# A nanobody against Cse2/CasB

Our target is Cse2, also called CasB, a subunit of the bacterial type I-E CRISPR surveillance complex. The site is a mostly helical surface bordered by loops, and our binder is a nanobody. Every structure and every verdict on binding here comes from computation, with nothing measured in the lab.

Target: MPDYLTKEQSAFLMYLTSLNTDANRGTLAVLRRGLAGNPIEDLNLYRFVAWHIPDSDRGTVRESAYYLVAALYALHPLSTDAENLGGHMKLAAQRRNDVEAAERRFTVLLNASMTDLAMPLRQAMTMLKQLVLPVNWTALFAGLLHWDNPDKVVQRAWANSFWAYDNRAENETTNQPVENK

Starting nanobody: QVQLVESGGGPVEAGGSLRLSCAASGRTSSSLVMAWFRQAPGKEREFLSVLFWETGFTSIADSVKGRFTMSRDPAKITVYLQMNGLKPEDTAVYYCAAISAFRPSGRYGEGAFDDWGQGTQVTVSS

Here is the predicted structure of the unmutated complex.
């Protein structure tokens, strides 16, 4: 279930959204600085994340997802219930009119292991932030929690969303008939 | 070590309100975690709420959500439990607890807390 969170995992996202206040600007700054490397390795994040990891995920391979989603959220705290990261990046590519750059960036991300994922995700998140595009944090967090599935379930789902044919008219691109001559 | 002193308990009529206070002193830090528990006669201590001092984040147990609210006074290192719509089943000794040494747990059971206050009695008459 690549887009499903347990009650305890969902509570972590509620905690993160509670930090999006002026009083917590310093906390958010500490969290997003973790993206200079792999956030789980930045001990400055520890007290802001470790308290909130459920016991079932503490000390497991899933623990990295908590640090990574916290740092990414702090970089771009804007939420939607729609789509997944593949869908967000598709919309970003359309708005930049540079599908090739977006495809290269997203392909690097989809091929990254969990330990190498911070840099591609930071780059994707920076683009979404610059375009003021919201993120489905539930889908992103669920995906990170399952990223190392050997069947690449999350990566395949995000790829399907990125390369999906959009037969709904975005009034400009799909309503323009293509004429030869 | 954090020293904790509760106050504000007492008798109250059903449907009434009380505000409990817990003042913390001693070796406090910005990473202080404070909580409220209660223990009714013959029952185990029950987690009610937790506050993370540095972020102001609070979490409230489902059993009292909507009726109880935890808050703080940053000037005094004091937390409060505002209890509204009190029922006879809320009759208990209410305890303040703290974690002064970092020891994360995903659960807020009484074993996670190092320092405890003496407790304050709340008695709700019907």
């Amino acid at each position: 279930m690549p887009d499903y969170l347990t009650k305890e995992q969902s509570a972590f996202l509620m905690y993160l959204t509670s930090l999006n206040t002026d009083a917590n600007r310093g906390t958010l700054a500490v969290l997003r600085r973790g993206l200079a490397g792999n956030p789980i390795e930045d001990l400055n994040l520890y007290r802001f994340v470790a308290w909130h990891i459920p016991d079932s995920d503490r000390g497991t391979v899933r623990e990295s997802a908590y640090y990574l989603v916290a740092a990414l959220y702090a970089l771009h705290p804007l939420s939607t219930d729609a789509e997944n990261l593949g869908g967000h990046m598709k919309l970003a590519a359309q708005r930049r009119n540079d599908v090739e750059a977006a495809e290269r960036r997203f392909t690097v991300l989809l091929n990254a292991s969990m330990t190498d994922l911070a840099m591609p995700l930071r780059q994707a998140m920076t683009m979404l932030k610059q375009l003021v595009l919201p993120v489905n944090w539930t889908a992103l967090f669920a995906g990170l929690l399952h990223w190392d599935n050997p069947d690449k379930v999350v990566q395949r789902a995000w790829a399907n969303s990125f390369w999906a044919y959009d037969n709904r008219a975005e009034n400009e691109t799909t309503n323009q008939p293509v004429e030869n001559k | 070590q954090v020293q904790l002193v509760e106050s504000g308990g007492g008798p109250v009529e059903a449907g009434g309100s009380l505000r409990l206070s817990c003042a913390a002193s001693g070796r406090t830090s910005s990473s202080l975690v404070m909580a409220w528990f209660r223990q009714a006669p013959g029952k185990e201590r029950e987690f009610l709420s937790v506050l993370f001092w540095e972020t102001g984040f609070t979490s409230i147990a489902d059993s009292v959500k909507g009726r109880f609210t935890m808050s703080r006074d940053p000037a005094k290192i004091t937390v409060y439990l505002q209890m509204n719509g009190l029922k006879p089943e809320d009759t208990a000794v209410y305890y303040c607890a703290a974690i002064s040494a970092f020891r994360p747990s995903g659960r807020y059971g009484e074993g996670a807390f190092d320092d405890w206050g003496q407790g304050t009695q709340v008695t709700v008459s019907s």

We number each chain sequentially, without an antibody scheme. On the target, the helices present Tyr15, Leu19 and the stretch from Tyr46 to His52, while the loops offer Asn24, Ile53, Asp55 and Arg58. The nanobody approaches mainly with its CDR2 and CDR3 loops. We compare each variant with the reference, the best design up to that point, beginning with the starting nanobody.

## CDR2 and CDR3 on the helical face

We begin with binder Thr55 to Glu, which is a far poorer predicted binder. The threonine rests against target Leu19 and Phe48, and its backbone hydrogen-bonds to target Asn24. The variant cannot be placed reliably, perhaps because a long, charged side chain suits this greasy patch badly.

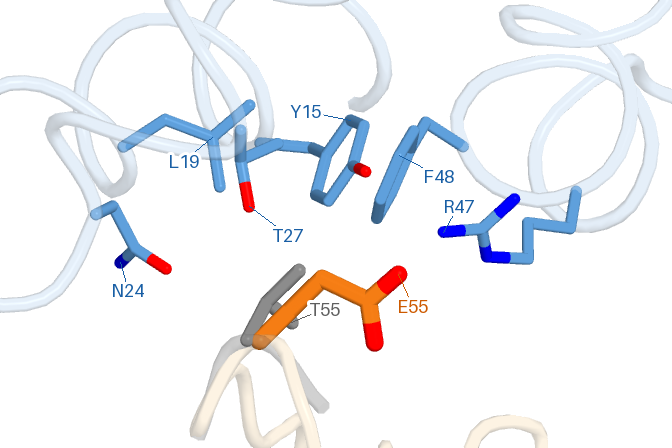
Thr55 to Glu laid onto the earlier pose near target Leu19, Asn24 and Phe48, with the old side chain gray, the new one orange and target residues blue. The close-ups each come from a single predicted structure, whose polar contacts are dashed; the text follows the consensus of the predictions, so the two can differ.

In CDR3, binder Ile99 to Phe also gives a much poorer predicted binder. Isoleucine lies against target Trp51, and with phenylalanine the docking becomes uncertain. There may be too little room for a rigid ring.

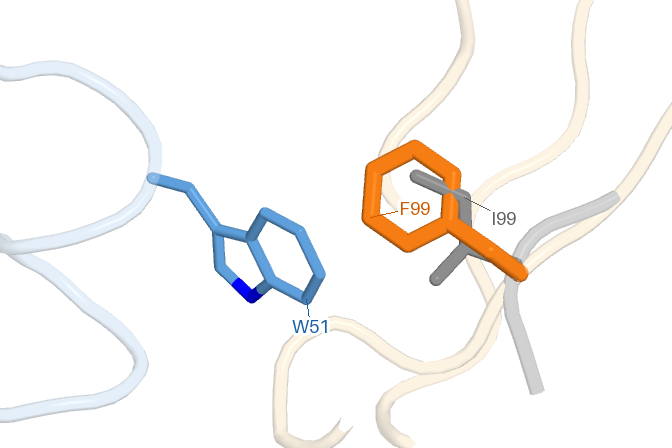
Ile99 to Phe, superimposed on the earlier pose beside target Trp51.

With binder Phe57 to Trp, we get a poorer predicted binder. Both rings meet target Tyr15 and His52, so the contacts alone don't explain the drop.

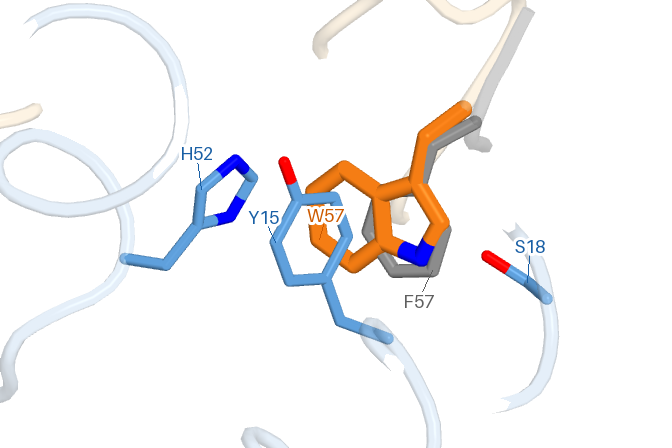
Phe57 to Trp with target Tyr15, Ser18 and His52.

Now we combine binder Phe52 to Tyr with Phe102 to Ser, and the variant is a far poorer predicted binder. In the reference, Phe52 sits against target Trp51 and His52, while Phe102 covers target Tyr46, Arg47, Ala50 and Trp51. One mutation adds a hydroxyl, the other removes a ring, and we cannot tell which leaves the complex so ill defined.

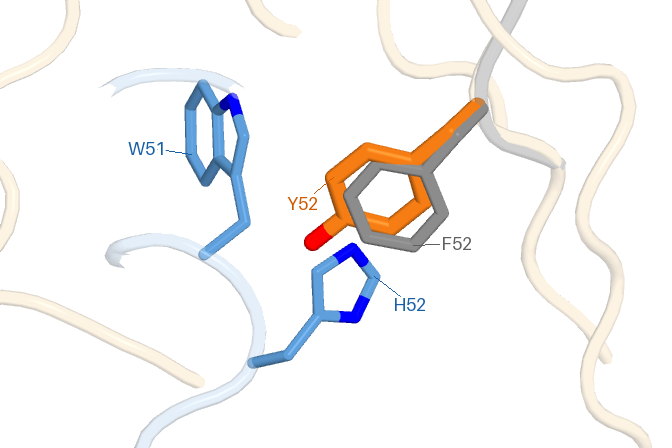
Phe52 to Tyr, laid onto the earlier pose by target Trp51 and His52.

Taken alone, binder Phe102 to Asp makes a much poorer predicted binder, with no dependable binding position. Aspartate could in principle pair with target Arg47, but putting a charge against the otherwise largely nonpolar patch probably costs more.

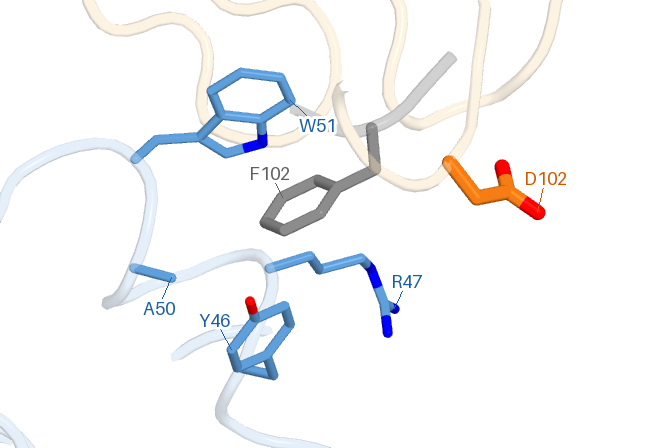
Phe102 to Asp on the earlier pose, with target Tyr46, Arg47, Ala50 and Trp51.

Binder Phe52 to Met, together with Ser105 to Gly, is again a far poorer predicted binder, and its placement is uncertain. Methionine replaces the flat ring beside target Trp51 and His52 with a flexible chain. Ser105 only grazes target Trp51 and Arg58, but glycine could loosen the loop, so either mutation may contribute.

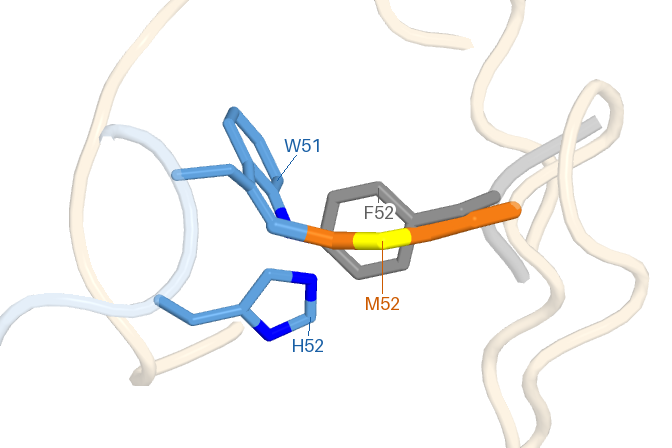
Phe52 to Met beside target Trp51 and His52.

## The later part of CDR3, and position 52 in CDR2

Binder Gly109 to Thr yields a better predicted binder and becomes the reference. Neither residue keeps a lasting hold on the target, so direct contacts offer no explanation. Threonine allows fewer backbone shapes than glycine and might steady CDR3.

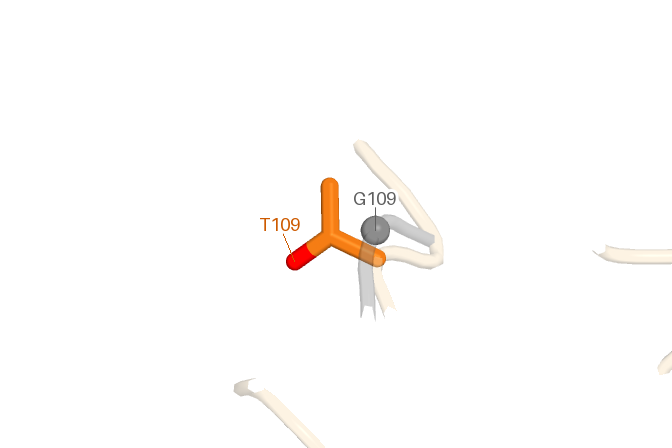
Gly109 to Thr, with no target residue close enough to draw.

On that background, binder Phe52 to Leu is a much poorer predicted binder, without a trustworthy pose. This time the position is tested by itself. Leucine is still hydrophobic, so we infer that target Trp51 and His52 need something more, probably the breadth and flatness of the phenyl ring.

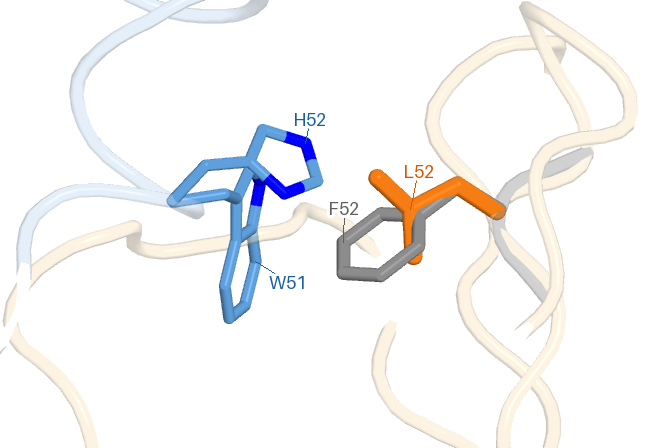
Phe52 to Leu, superimposed on the earlier pose near target Trp51 and His52.

Changing binder Asp114 to Ala produces a better predicted binder, and we carry it forward alongside Thr109. Position 114 makes no persistent contact before or after, but the rest of CDR3 shifts. Binder Arg107 now lies against target Ile53 and hydrogen-bonds to its backbone, despite coming close to the like charge of target Arg58.

Meanwhile, binder Phe102 leaves target Arg47, binder Pro104 leaves target Ala50, and the backbone bond from binder Gly106 to target Asp55 disappears. The benefit seems indirect, perhaps arising from how the loop settles without that negative charge.

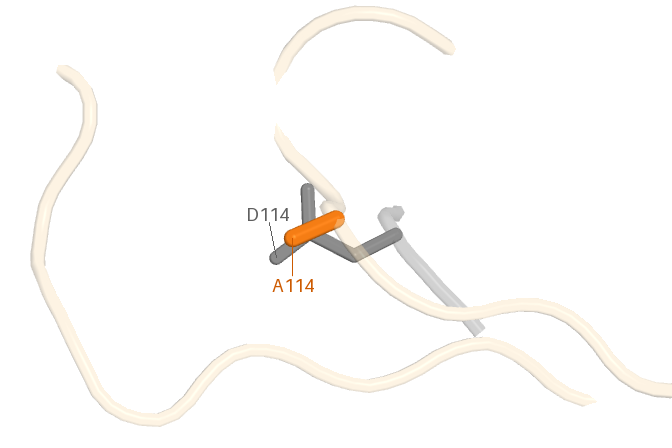
Asp114 to Ala, with no target residue near enough to appear.

Back in CDR2, binder Phe52 to Ile gives a far poorer predicted binder that again lacks a reliable position. As with leucine, a branched aliphatic group apparently cannot stand in for the ring against target Trp51 and His52.

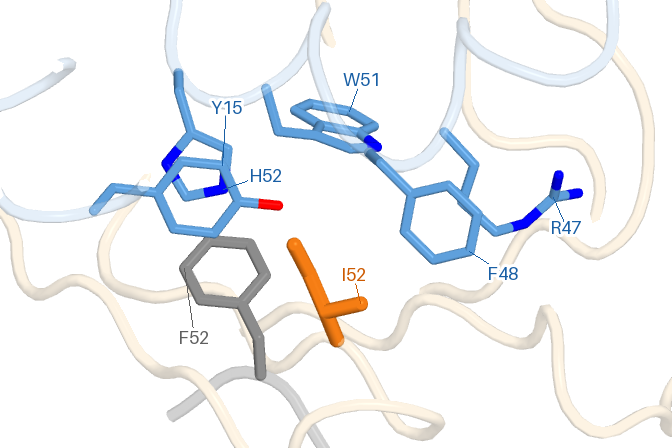
Phe52 to Ile among target Tyr15, Phe48, Trp51 and His52.

## Around target Trp51 and the loop beyond it

Next we pair binder Arg107 to His with Tyr108 to Leu, and obtain a much poorer predicted binder. Both original residues touch target Trp51, and the arginine also reaches target Ile53. The replacements give up length and an aromatic face, respectively, but with the docking uncertain we cannot separate their effects.

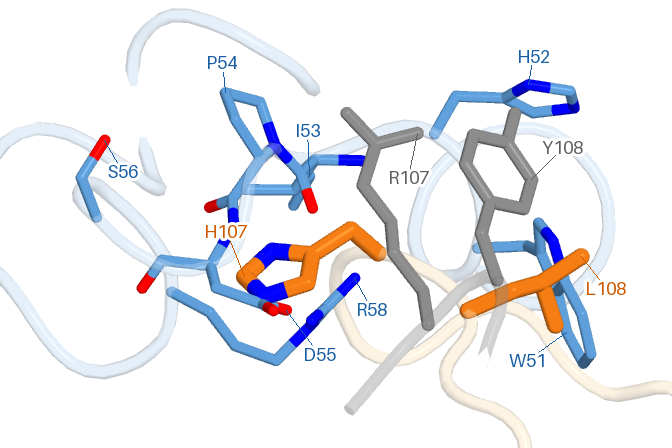
Arg107 to His and Tyr108 to Leu, laid onto the earlier pose near target Trp51, Ile53, Asp55 and Arg58.

By itself, binder Arg107 to Val is a far poorer predicted binder. Valine still touches target Trp51 but loses both the packing and the hydrogen bond at target Ile53, and binder Phe113 comes off the tryptophan. Escaping the charge of target Arg58 does not compensate, nor do renewed contacts from binder Phe102 to target Arg47 and binder Pro104 to target Tyr46. Arginine's reach and polar tip seem to matter.

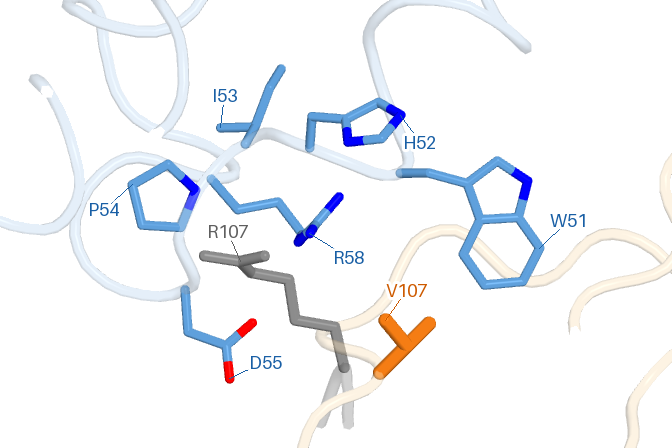
Arg107 to Val with target Trp51, Ile53, Asp55 and Arg58.

A poorer predicted binder also results from binder Phe113 to Tyr. The phenylalanine leans on target Trp51, whereas tyrosine finds no stable partner. Binder Ala112 loses that tryptophan too, and binder Arg107 stops nestling against target Ile53, although binder Phe102 regains target Arg47. The added hydroxyl may disturb how CDR3 wraps the indole ring.

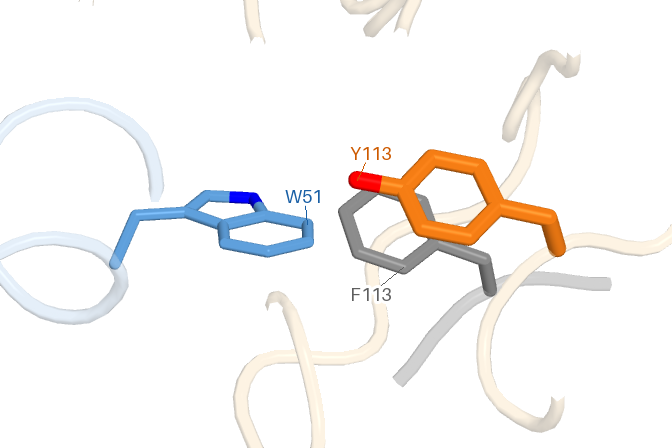
Phe113 to Tyr beside target Trp51.

The combination of binder Phe52 to Val and Ala112 to Ile is a much poorer predicted binder, with no convincing pose. Both positions border target Trp51, and one side chain shrinks while the other grows. Losing Phe52 could be enough, given the leucine and isoleucine variants, so we learn little about position 112.

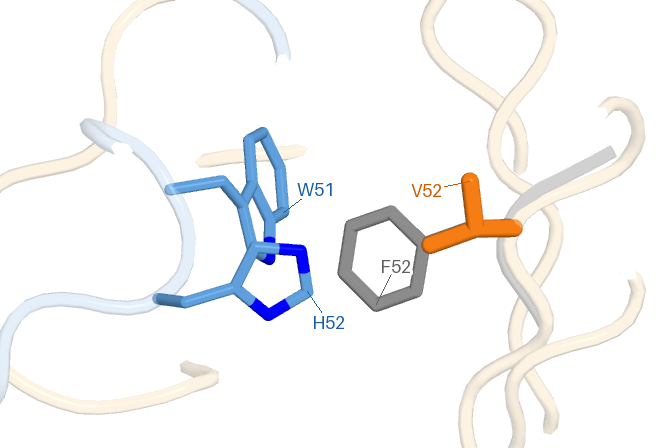
Phe52 to Val on the earlier pose, next to target Trp51 and His52.

Binder Gly106 to Trp makes a poorer predicted binder. Glycine only skims target Asp55, and the large new ring merely brushes Asp55 and Arg58. Next door, binder Arg107 loses its hold on target Ile53 and moves away from target Arg58. The bulk appears to reshape the loop without adding useful packing.

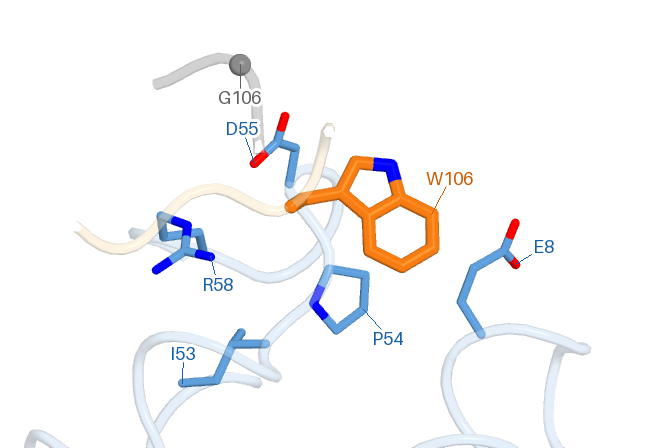
Gly106 to Trp, with the old binder laid onto the new pose near target Ile53, Asp55 and Arg58.

## CDR3 along the helix from target Tyr46 to Trp51

Binder Ile99 to Ala with Phe102 to Thr is a better predicted binder, and the pair joins the reference. By now Ile99 hardly reaches target Trp51, yet the smaller alanine sits properly against it. Phe102 has been lying on target Tyr46, Trp51 and Arg58, while threonine only glances off Tyr46 and Arg47.

Neighbors fill in: binder Ala101 meets target Arg47, and binder Pro104 meets target Tyr46 and Ala50. In exchange, binder Val33 leaves target Trp51 and binder Arg107 releases target Ile53, so that hydrogen bond is evidently dispensable here. Smaller, uncharged side chains may let the loop seat closer to the helix, though neither mutation can be credited alone.

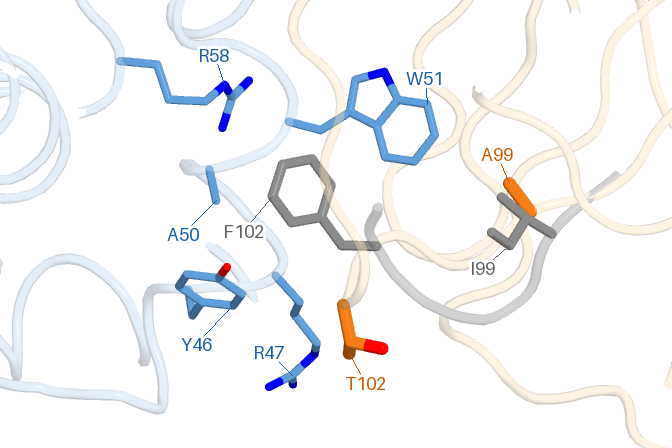
Ile99 to Ala and Phe102 to Thr with target Tyr46, Arg47, Ala50, Trp51 and Arg58.

With binder Ser105 to Phe, we have an essentially unchanged predicted binder, and the reference stays. Ser105 now lies against target Trp51 and bonds to it through its backbone, and phenylalanine keeps neither interaction. However, binder Ser100 forms its own backbone bond to that tryptophan, binder Phe113 returns to it, and binder Thr102 settles against target Arg47. These gains plausibly offset the loss.

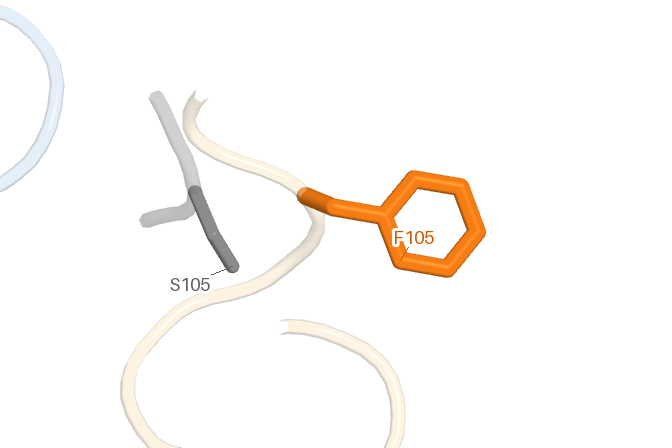
Ser105 to Phe, with the old binder laid onto the new pose and no target residue within drawing range.

## The whole interface

The best design carries Ile99 to Ala, Phe102 to Thr, Gly109 to Thr and Asp114 to Ala, all in CDR3. It is a far better predicted binder than the start, and its interface is modelled with confidence.

Final nanobody: QVQLVESGGGPVEAGGSLRLSCAASGRTSSSLVMAWFRQAPGKEREFLSVLFWETGFTSIADSVKGRFTMSRDPAKITVYLQMNGLKPEDTAVYYCAAASATRPSGRYTEGAFADWGQGTQVTVSS

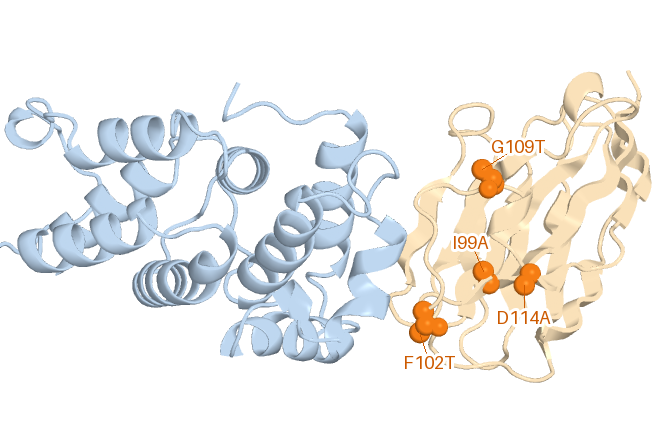
The final complex, with the target pale blue, the binder pale orange and side chains that differ from the start as orange spheres.

So what does Cse2 want? The predictions favor a binder that surrounds target Trp51, here with Phe52, Ala99, Pro104, Ser105, Tyr108 and Ala112. Position 52 calls for phenylalanine, since every variant replacing it is a far poorer predicted binder. Elsewhere in CDR2, the models prefer phenylalanine to tryptophan at 57, against target Tyr15 and His52, and threonine to glutamate at 55, against target Leu19 and Phe48. Binder Glu54 forms a salt bridge with target Arg47, though no variant tests it.

In CDR3, the predictions favor a long, basic arginine at 107, which ends up in a salt bridge with target Asp55, and small, uncharged residues at 99 and 102 when introduced together. They also favor Thr109 and Ala114, which make no steady contact themselves. They argue against large rings at 99 and 106, aspartate at 102, valine at 107 and tyrosine at 113.